The target was large ribosomal subunit protein uL23, from Boreoeutheria.

Target (residues unprefixed): MFRRQKEKTGLEALYLGNSKWKSAPRRNKLDHYAIIKFPLTTESAMKKIEDNNTLVFIVDVQANKHQITQAVKKLYDMDVAKVNTLIRPDEEKQAYVQLAPDYDALDVANKIGII

Starting antibody Fv (heavy chain H:, light chain L:, each numbered sequentially): VH: QVQLPESGPRLVKPSETLSLTCSVSGELVDIGLNLYTWIRQHPGKGLEWIGNIGALGFTNYSPSLKTRLTISIDTSKNQFYLRLNSATAADTAVYYCARIKNKFGRGASSNRKEIVWGQGTTVTVSS VL: DIVMTQSPLSLPVTPGEPASISCRSSQSLQIRNGNNNLDWYLQKPGQSPQLLIYLASNRSSGVPDRFSGSGSGTYFTLKISRVEAEDVGVYYCMQNLRRPYTFGQGTKVEIK

Folding the sequences together gives this model.
Amino acid sequence: MFRRQKEKTGLEALYLGNSKWKSAPRRNKLDHYAIIKFPLTTESAMKKIEDNNTLVFIVDVQANKHQITQAVKKLYDMDVAKVNTLIRPDEEKQAYVQLAPDYDALDVANKIGII
Amino acid sequence: QVQLPESGPRLVKPSETLSLTCSVSGELVDIGLNLYTWIRQHPGKGLEWIGNIGALGFTNYSPSLKTRLTISIDTSKNQFYLRLNSATAADTAVYYCARIKNKFGRGASSNRKEIVWGQGTTVTVSS
Amino acid sequence: DIVMTQSPLSLPVTPGEPASISCRSSQSLQIRNGNNNLDWYLQKPGQSPQLLIYLASNRSSGVPDRFSGSGSGTYFTLKISRVEAEDVGVYYCMQNLRRPYTFGQGTKVEIK
């Protein structure tokens, strides 16, 4: 059995940190890369892509549906029809991002390298 | 302006690891939007897709090479890499790196594709 | 694997005349929205490949309008309305519908 090497990118948010007690700037917004952590390609996620025009991601647990929508639009320049989320047993947030009808999620997944 | 020069040893002995680097210049590596791809061309033959890395670090490999193949990326060095273990003479080829960008506009007819190729590097696997 | 078959494999041309290359896939390349995941590439002598046509009929930026692509499903054609000397090289079709992505064998275009 051979291992595949995956390299995690710098897609997590870059925080400036609390450099000063009360006047330090705080990053209150996550950039779109920090919100979208990685795609799921499980058999059930593949069915969502094929049957429901829906991409499945693990996202920042603190991200709301609006932030997830904006992150996908900014990252891929695509219209999102609907976002649903759930919290997994491992406490990660899973997002179901349904694309607008004029996109083909399977083709999009292929062209951005998810599958 | 964007350039993708390939580098690495031109001669590899059988059973050793073939390792190549693609250096990206003229733009920053962006694996949210870009696919970073390896393609090879055997002597006197056509083109063969090897694999890519993109989509938040996700890799895809040609099934025929999958067990020996690793593609990785280092955003701090603005480079991505090919590693092919257990090289054989059948791995002798010109190796190209490429960066693919797909843009999804409103409606299917507005989709755009852009690609930048490296100049290619010849790797010979021989005893 | 999707097999891509080009015809002809060798195409001697006279400058100023039209040229046509066909590409056939073993499976339909059409997706749900009607697009076809078929590219055409040109590799000029001593150079890297360059993208001419994507999605079967879209010209890549900077490609002269004498190049046109057509076709759908399993059969595709690249046409050059008037061949110029700079058009010599090997033309490849490629499907990017399903991994592994596969190329045709190539069509060598050269001046008679």
């Amino acid at each position: 059995m051979f291992r595949r090497q995956k390299e995690k990118t710098g897609l997590e948010a870059l925080y400036l940190g609390n450099s000063k007690w009360k006047s330090a700037p705080r990053r209150n917004k996550l950039d779109h890369y920090a919100i979208i952590k990685f795609p799921l390609t499980t058999e059930s996620a593949m069915k969502k892509i094929e049957d429901n025009n829906t991409l499945v991601f693990i996202v920042d647990v603190q991200a709301n549906k609006h932030q997830i929508t904006q992150a996908v639009k900014k990252l891929y320049d695509m219209d999102v029809a609907k976002v649903n989320t759930l919290i997994r047993p491992d406490e990660e947030k899973q997002a179901y991002v349904q694309l607008a009808p004029d996109y083909d999620a399977l083709d999009v997944a292929n062209k951005i390298g998810i599958i | 302006q964007v350039q993708l020069p390939e580098s690495g040893p031109r001669l590899v002995k059988p059973s050793e690891t073939l390792s190549l680097t693609c250096s990206v210049s003229g733009e920053l590596v962006d694996i949210g939007l870009n696919l970073y791809t390896w393609i090879r061309q055997h002597p006197g033959k056509g083109l063969e897709w090897i694999g890519n890395i993109g989509a938040l670090g996700f890799t895809n490999y040609s099934p025929s090479l999958k067990t020996r193949l690793t593609i990785s990326i280092d955003t701090s060095k603005n480079q991505f890499y090919l590693r092919l273990n257990s090289a054989t003479a059948a791995d002798t080829a010109v190796y190209y790196c490429a960066r693919i960008k797909n843009k999804f506009g409103r409606g299917a007819s507005s989709n755009r594709k852009e690609i930048v190729w490296g100049q290619g590097t010849t790797v010979t696997v021989s005893s | 694997d999707i097999v891509m078959t080009q015809s002809p494999l060798s195409l001697p041309v006279t400058p100023g005349e039209p040229a046509s290359i066909s590409c056939r896939s073993s499976q339909s390349l059409q997706i749900r929205n009607g697009n076809n995941n078929l590219d055409w590439y040109l590799q000029k002598p001593g150079q890297s490949p360059q993208l001419l046509i994507y999605l079967a009929s879209n010209r890549s930026s900077g490609v002269p309008d004498r190049f046109s692509g057509s076709g759908s499903g399993t059969y595709f054609t690249l046409k050059i309305s008037r061949v110029e000397a700079e058009d010599v090289g090997v033309y490849y079709c490629m499907q990017n519908l399903r991994r592994p992505y596969t190329f045709g064998q190539g069509t060598k275009v050269e001046i008679k």

All structures and effects on binding described here were computed predictions, not measurements.

## Step 1: H:I31->Q/H:Y61->P

H:I31->Q/H:Y61->P was predicted to leave the binder about as potent as its parent, the starting design. Neither position had held a steady target contact, and afterwards H:Q31 only grazed Y33. The pose shifted, and losses elsewhere included the hydrogen bonds from H:D30 to Y33 and between the H:A55 and I112 backbones, suggesting that these were dispensable. The parent stayed.

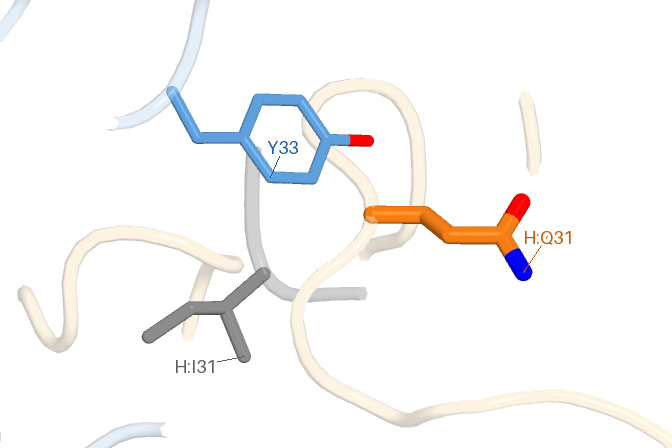
H:I31->Q near target Y33, with the old binder laid onto the new pose (old side chain gray, new orange, target blue). Each close-up shows one of several predicted models, with close polar atoms joined by dashes; the text follows the consensus of the predictions, so the two can differ.

## Step 2: H:G32->P/H:F58->I/L:N33->T

H:G32->P/H:F58->I/L:N33->T: a better predicted binder. In CDR-H1, glycine had only brushed Y33, L75 and Y76, whereas proline packed against L75 and Y76. Its ring adds nonpolar surface and restrains the backbone, which may have suited this patch. H:I58 kept P39 and I114 but lost T41, and L:T33, like the asparagine, only skimmed the target around D102. The pose shifted, and no mutation could be credited alone. All three were carried forward.

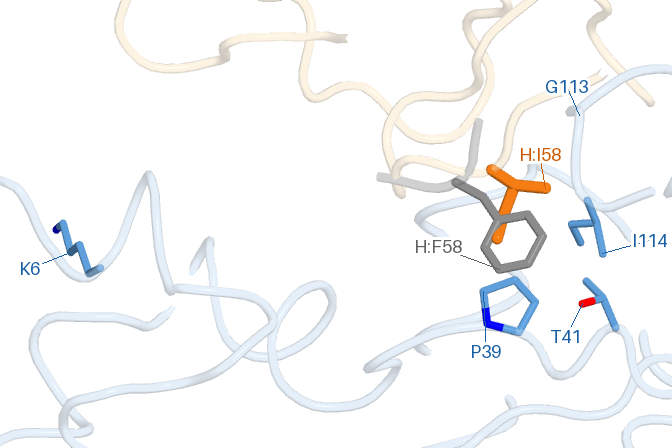
H:F58->I with target K6, P39, T41, G113 and I114.

## Step 3: H:L56->F/H:S110->P/L:S60->A

In the H:L56->F/H:S110->P/L:S60->A variant, predicted recognition of the target was better. In CDR-H2, leucine had rested on P39, while phenylalanine also reached K37, F38 and I114. The other two positions made no steady contact, so broader packing by the aromatic ring was a plausible, though unisolated, cause. Elsewhere, H:R106 traded a salt bridge with D79 for packing against K73 and D77. This variant became the parent.

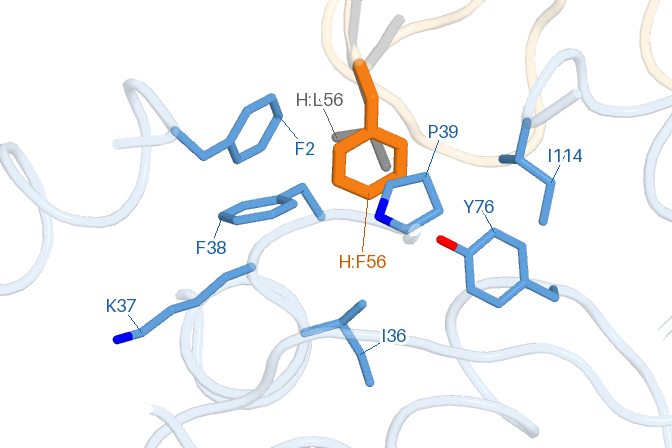
H:L56->F among target residues including K37, F38, P39 and I114.

## Step 4: H:L33->K/H:Y36->W/L:R99->K

The call for H:L33->K/H:Y36->W/L:R99->K was that predicted binding stayed about flat. H:K33 exchanged leucine's packing on Y76 for a salt bridge with D77. L:R99 had hydrogen-bonded to N110, and L:K99 bonded to that residue's backbone and leaned on I115. Position H:36 had no steady contact either way. Gains and losses may have cancelled, and the mutations were dropped.

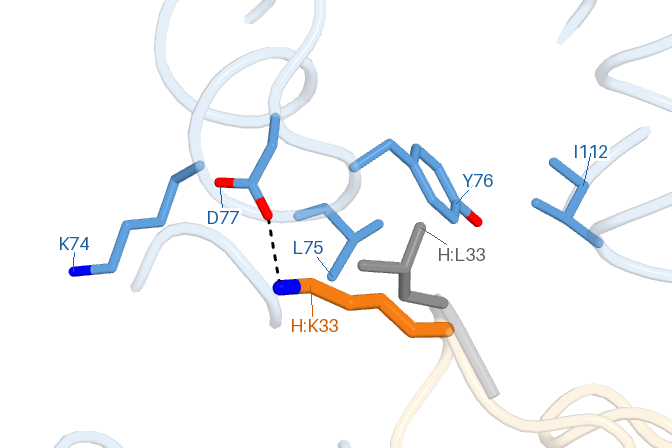
H:L33->K with target K74, L75, Y76, D77 and I112.

## Step 5: H:V29->I/H:G105->R

Computed binding after H:V29->I/H:G105->R was better than the parent's. Position H:29 never steadily touched the target. In CDR-H3, the H:G105 backbone had hydrogen-bonded to D77 and Y103, and arginine kept only the Y103 link, so these contacts did not explain the gain. However, neighboring H:R106 recovered its salt bridge with D79, perhaps because replacing a flexible glycine repositioned the loop. Both mutations were kept.

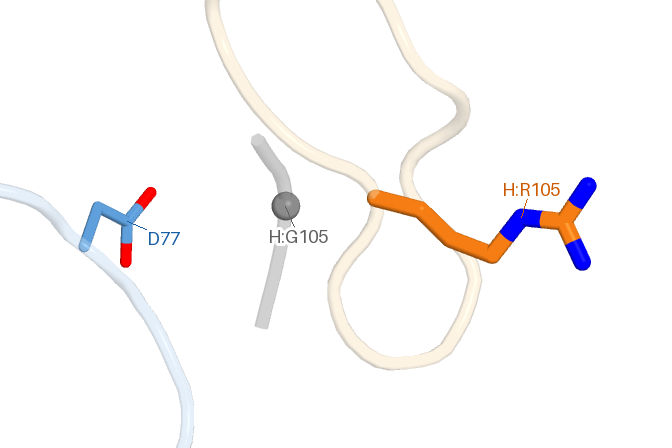
H:G105->R near target D77.

## Step 6: H:L35->K/L:N37->G/L:Y101->F

H:L35->K/L:N37->G/L:Y101->F was predicted to render the binder far less potent than the parent. Glycine erased the hydrogen bonds from L:N37 to D107 and K111, and the pose moved. The other two positions, previously marginal, gained contacts: H:K35 bonded to the N110 backbone and met G113, while L:F101 packed against N110. Losing the asparagine's grip on the target helix may have outweighed these gains, as might placing a lysine near K111. The parent was retained.

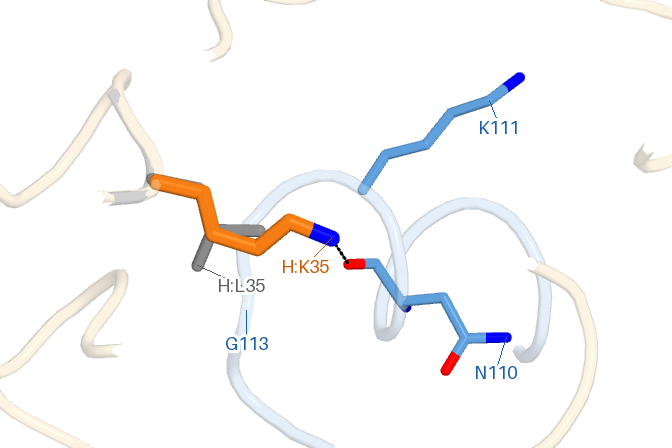
H:L35->K with target N110, K111 and G113, the old binder laid onto the new pose.

## Step 7: H:F56->S/L:L55->R

H:F56->S/L:L55->R: a far worse binder, by prediction. In a shifted pose, serine touched L14 and P39 but gave up K37, F38 and I114. L:R55 lost the leucine's faint contact with K111. Together with step 3, this suggested that H:56 needed a sizable nonpolar side chain, although the light-chain mutation could have contributed. Neither was kept.

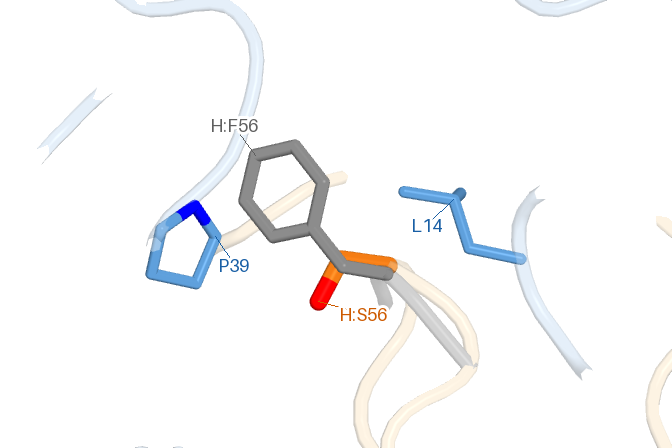
H:F56->S with target L14 and P39, the old binder laid onto the new pose.

## Step 8: H:L33->S/H:F56->W/H:F104->Y

In the H:L33->S/H:F56->W/H:F104->Y variant, modelled recognition was poorer. H:S33 still lay against Y76. H:W56 added I36 and a hydrogen bond to Y76 but lost I114. H:Y104 retained M78, Y103 and V108 while losing K111 and I112, possibly because its hydroxyl fitted poorly in this largely nonpolar site. The parent stood.

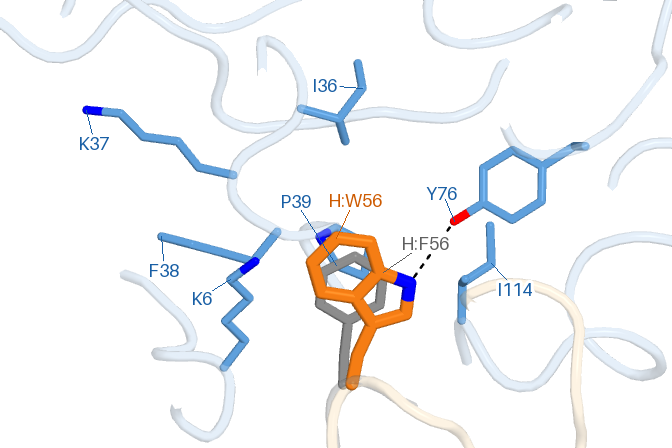
H:F56->W near target I36, K37, F38, P39, Y76 and I114, the old binder laid onto the new pose.

## Step 9: H:L33->R/H:F104->Y/L:R99->E

For H:L33->R/H:F104->Y/L:R99->E, predicted binding was down. The pose shifted, and H:R33 left Y76 for L75, packing there and bonding to its backbone. H:Y104 again lost K111 and I112. L:E99 forfeited the arginine's hydrogen bonds to N110 and the I115 backbone, probably because glutamate cannot donate them. Tyrosine's repeated loss of packing made it a suspect, but it was never tested alone. The variant was discarded.

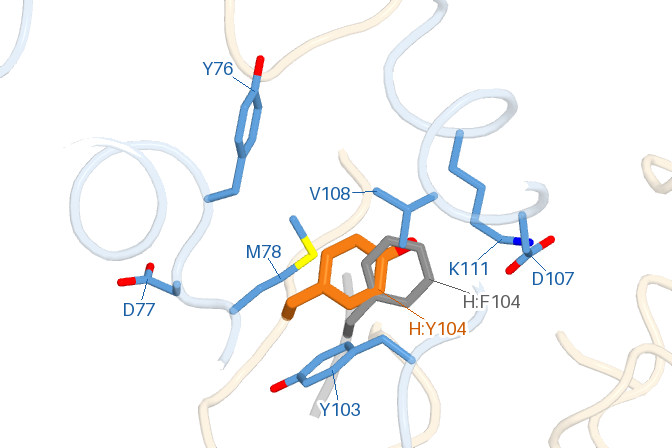
H:F104->Y among target residues including M78, Y103, V108 and K111.

## Step 10: H:I58->L/L:I31->V/L:R32->G

Expected binding after H:I58->L/L:I31->V/L:R32->G was worse than the parent's. H:L58 held P39 and I114 but lost I115, and L:V31 preserved the packing on D107. L:R32 had hydrogen-bonded to N53 and the backbones of P101 and Y103, whereas glycine offered only a backbone bond to D104. Losing the arginine's long reach was a likely cost. The parent was unchanged.

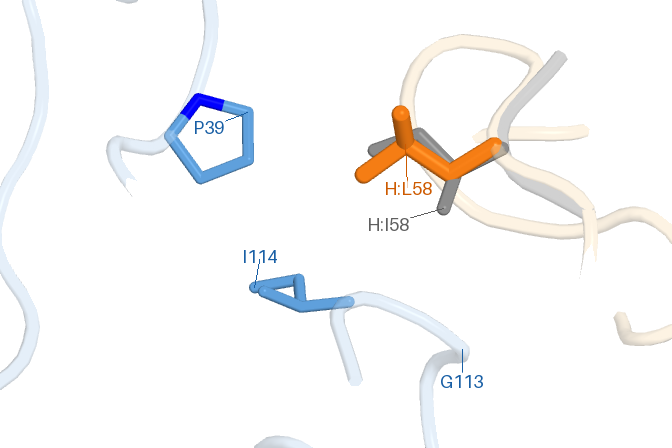
H:I58->L with target P39, G113 and I114, the old binder laid onto the new pose.

## Step 11: H:G54->L/L:N37->M/L:R99->S

H:G54->L/L:N37->M/L:R99->S was predicted to make the binder far less potent. The variant could not be placed reliably on the target, so its contacts were unknown. In the parent, H:G54 had grazed I112 and G113, L:N37 had bonded to D107 and K111, and L:R99 to N110 and I115. Lost hydrogen bonding or added bulk at H:54 could have been responsible. Nothing was carried forward.

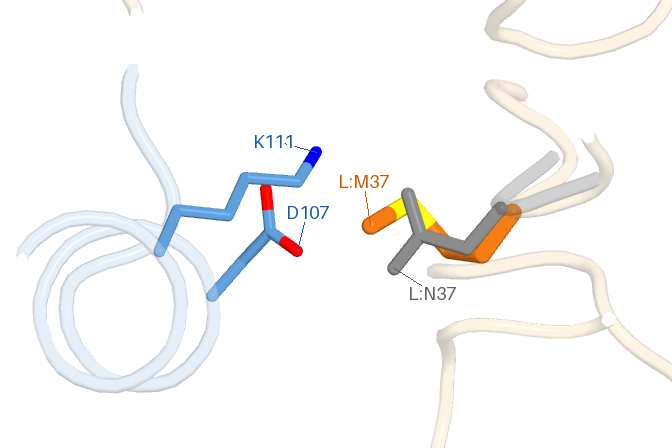
L:N37->M with target D107 and K111, the variant laid onto the parent's pose.

## Step 12: H:L33->Y/H:N34->R

H:L33->Y/H:N34->R: a worse predicted binder. Tyrosine kept Y76, added L75 and hydrogen-bonded to the K74 and L75 backbones, while H:R34 lost the asparagine's light touch on I112. Elsewhere, despite some gains, H:P32 came off Y76 and H:I58 off I115. The contacts did not clearly explain the decline, and the parent stayed.

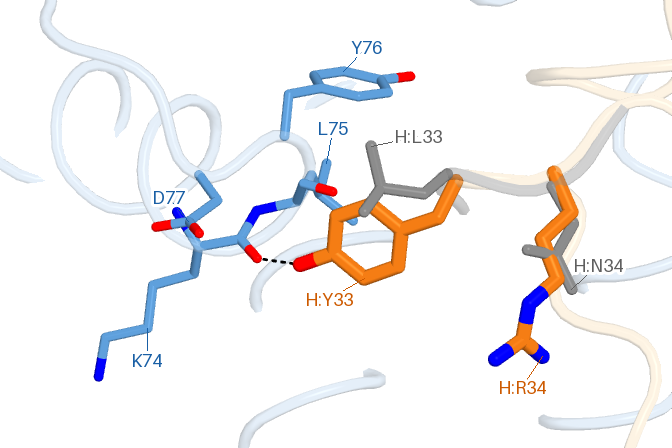
H:L33->Y/H:N34->R with target K74, L75, Y76 and D77, the old binder laid onto the new pose.

## Step 13: H:P32->A/H:G54->L/L:Y101->R

In the H:P32->A/H:G54->L/L:Y101->R variant, computed recognition was far poorer. Alanine kept L75 but replaced proline's packing on Y76 with a backbone hydrogen bond. H:L54, like glycine, only skimmed I112 and G113. L:R101 hydrogen-bonded to N110, which tyrosine had merely brushed. Meanwhile H:L33 lost Y76, H:F56 lost I114 and H:I58 lost I115, so the new polar contacts apparently did not compensate for disturbed nonpolar packing. The mutations were dropped.

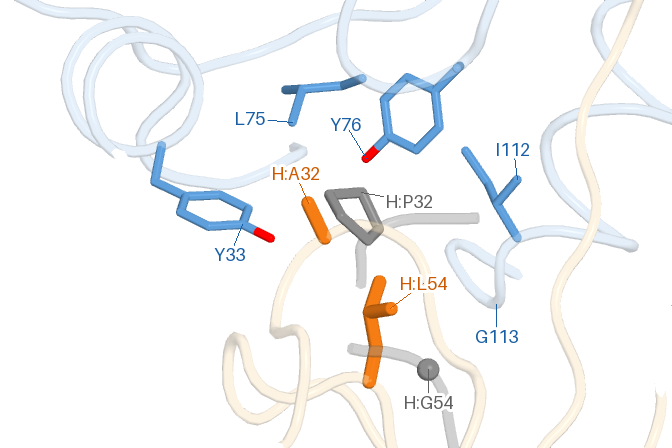
H:P32->A/H:G54->L with target Y33, L75, Y76, I112 and G113.

## Step 14: H:P32->R/L:N37->L

The call for H:P32->R/L:N37->L was that predicted binding fell sharply. H:R32 left L75 and Y76 for Y33. L:L37 rested against D107, but its nonpolar side chain could not reproduce the hydrogen bonds to D107 and K111. Every variant that replaced L:N37 or H:P32 fared far worse, so either loss may have mattered. The parent was retained.

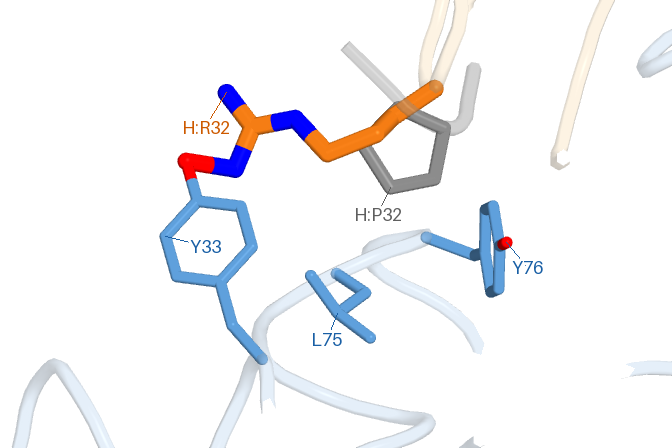
H:P32->R with target Y33, L75 and Y76.

## The resulting design

The best design came from step 5 and was predicted to bind far better than the start, with a confidently modelled interface. It carried H:V29->I/H:G32->P/H:L56->F/H:F58->I/H:G105->R/H:S110->P/L:N33->T/L:S60->A.

Final sequence: VH: QVQLPESGPRLVKPSETLSLTCSVSGELIDIPLNLYTWIRQHPGKGLEWIGNIGAFGITNYSPSLKTRLTISIDTSKNQFYLRLNSATAADTAVYYCARIKNKFRRGASPNRKEIVWGQGTTVTVSS VL: DIVMTQSPLSLPVTPGEPASISCRSSQSLQIRTGNNNLDWYLQKPGQSPQLLIYLASNRASGVPDRFSGSGSGTYFTLKISRVEAEDVGVYYCMQNLRRPYTFGQGTKVEIK

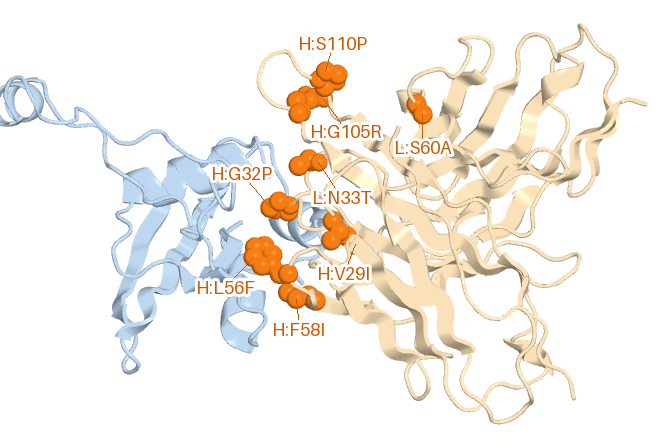
The final complex, with the target pale blue, the binder pale orange and side chains differing from the start as orange spheres.

## What this target wanted

Because mutations always came in groups, these preferences were inferred. The predictions favored nonpolar packing from the heavy chain: proline at H:32 against L75 and Y76, phenylalanine at H:56 across K37, F38, P39 and I114, isoleucine at H:58 beside it, and phenylalanine at H:104 among M78, Y103, V108, K111 and I112.

Around that packing, they favored well-placed polar groups: the amide of L:N37 between D107 and K111, long hydrogen-bond donors at L:32 (toward N53, P101 and Y103) and L:99 (toward N110 and I115), and H:R106 paired with acidic D77 and D79. Lysine appeared tolerable at H:33 and L:99.

The predictions disfavored variants that replaced L:N37 or H:P32, put serine at H:56 or tyrosine at H:104, enlarged H:G54 to leucine, or removed the basic side chain from L:32 or L:99, even when new contacts formed elsewhere.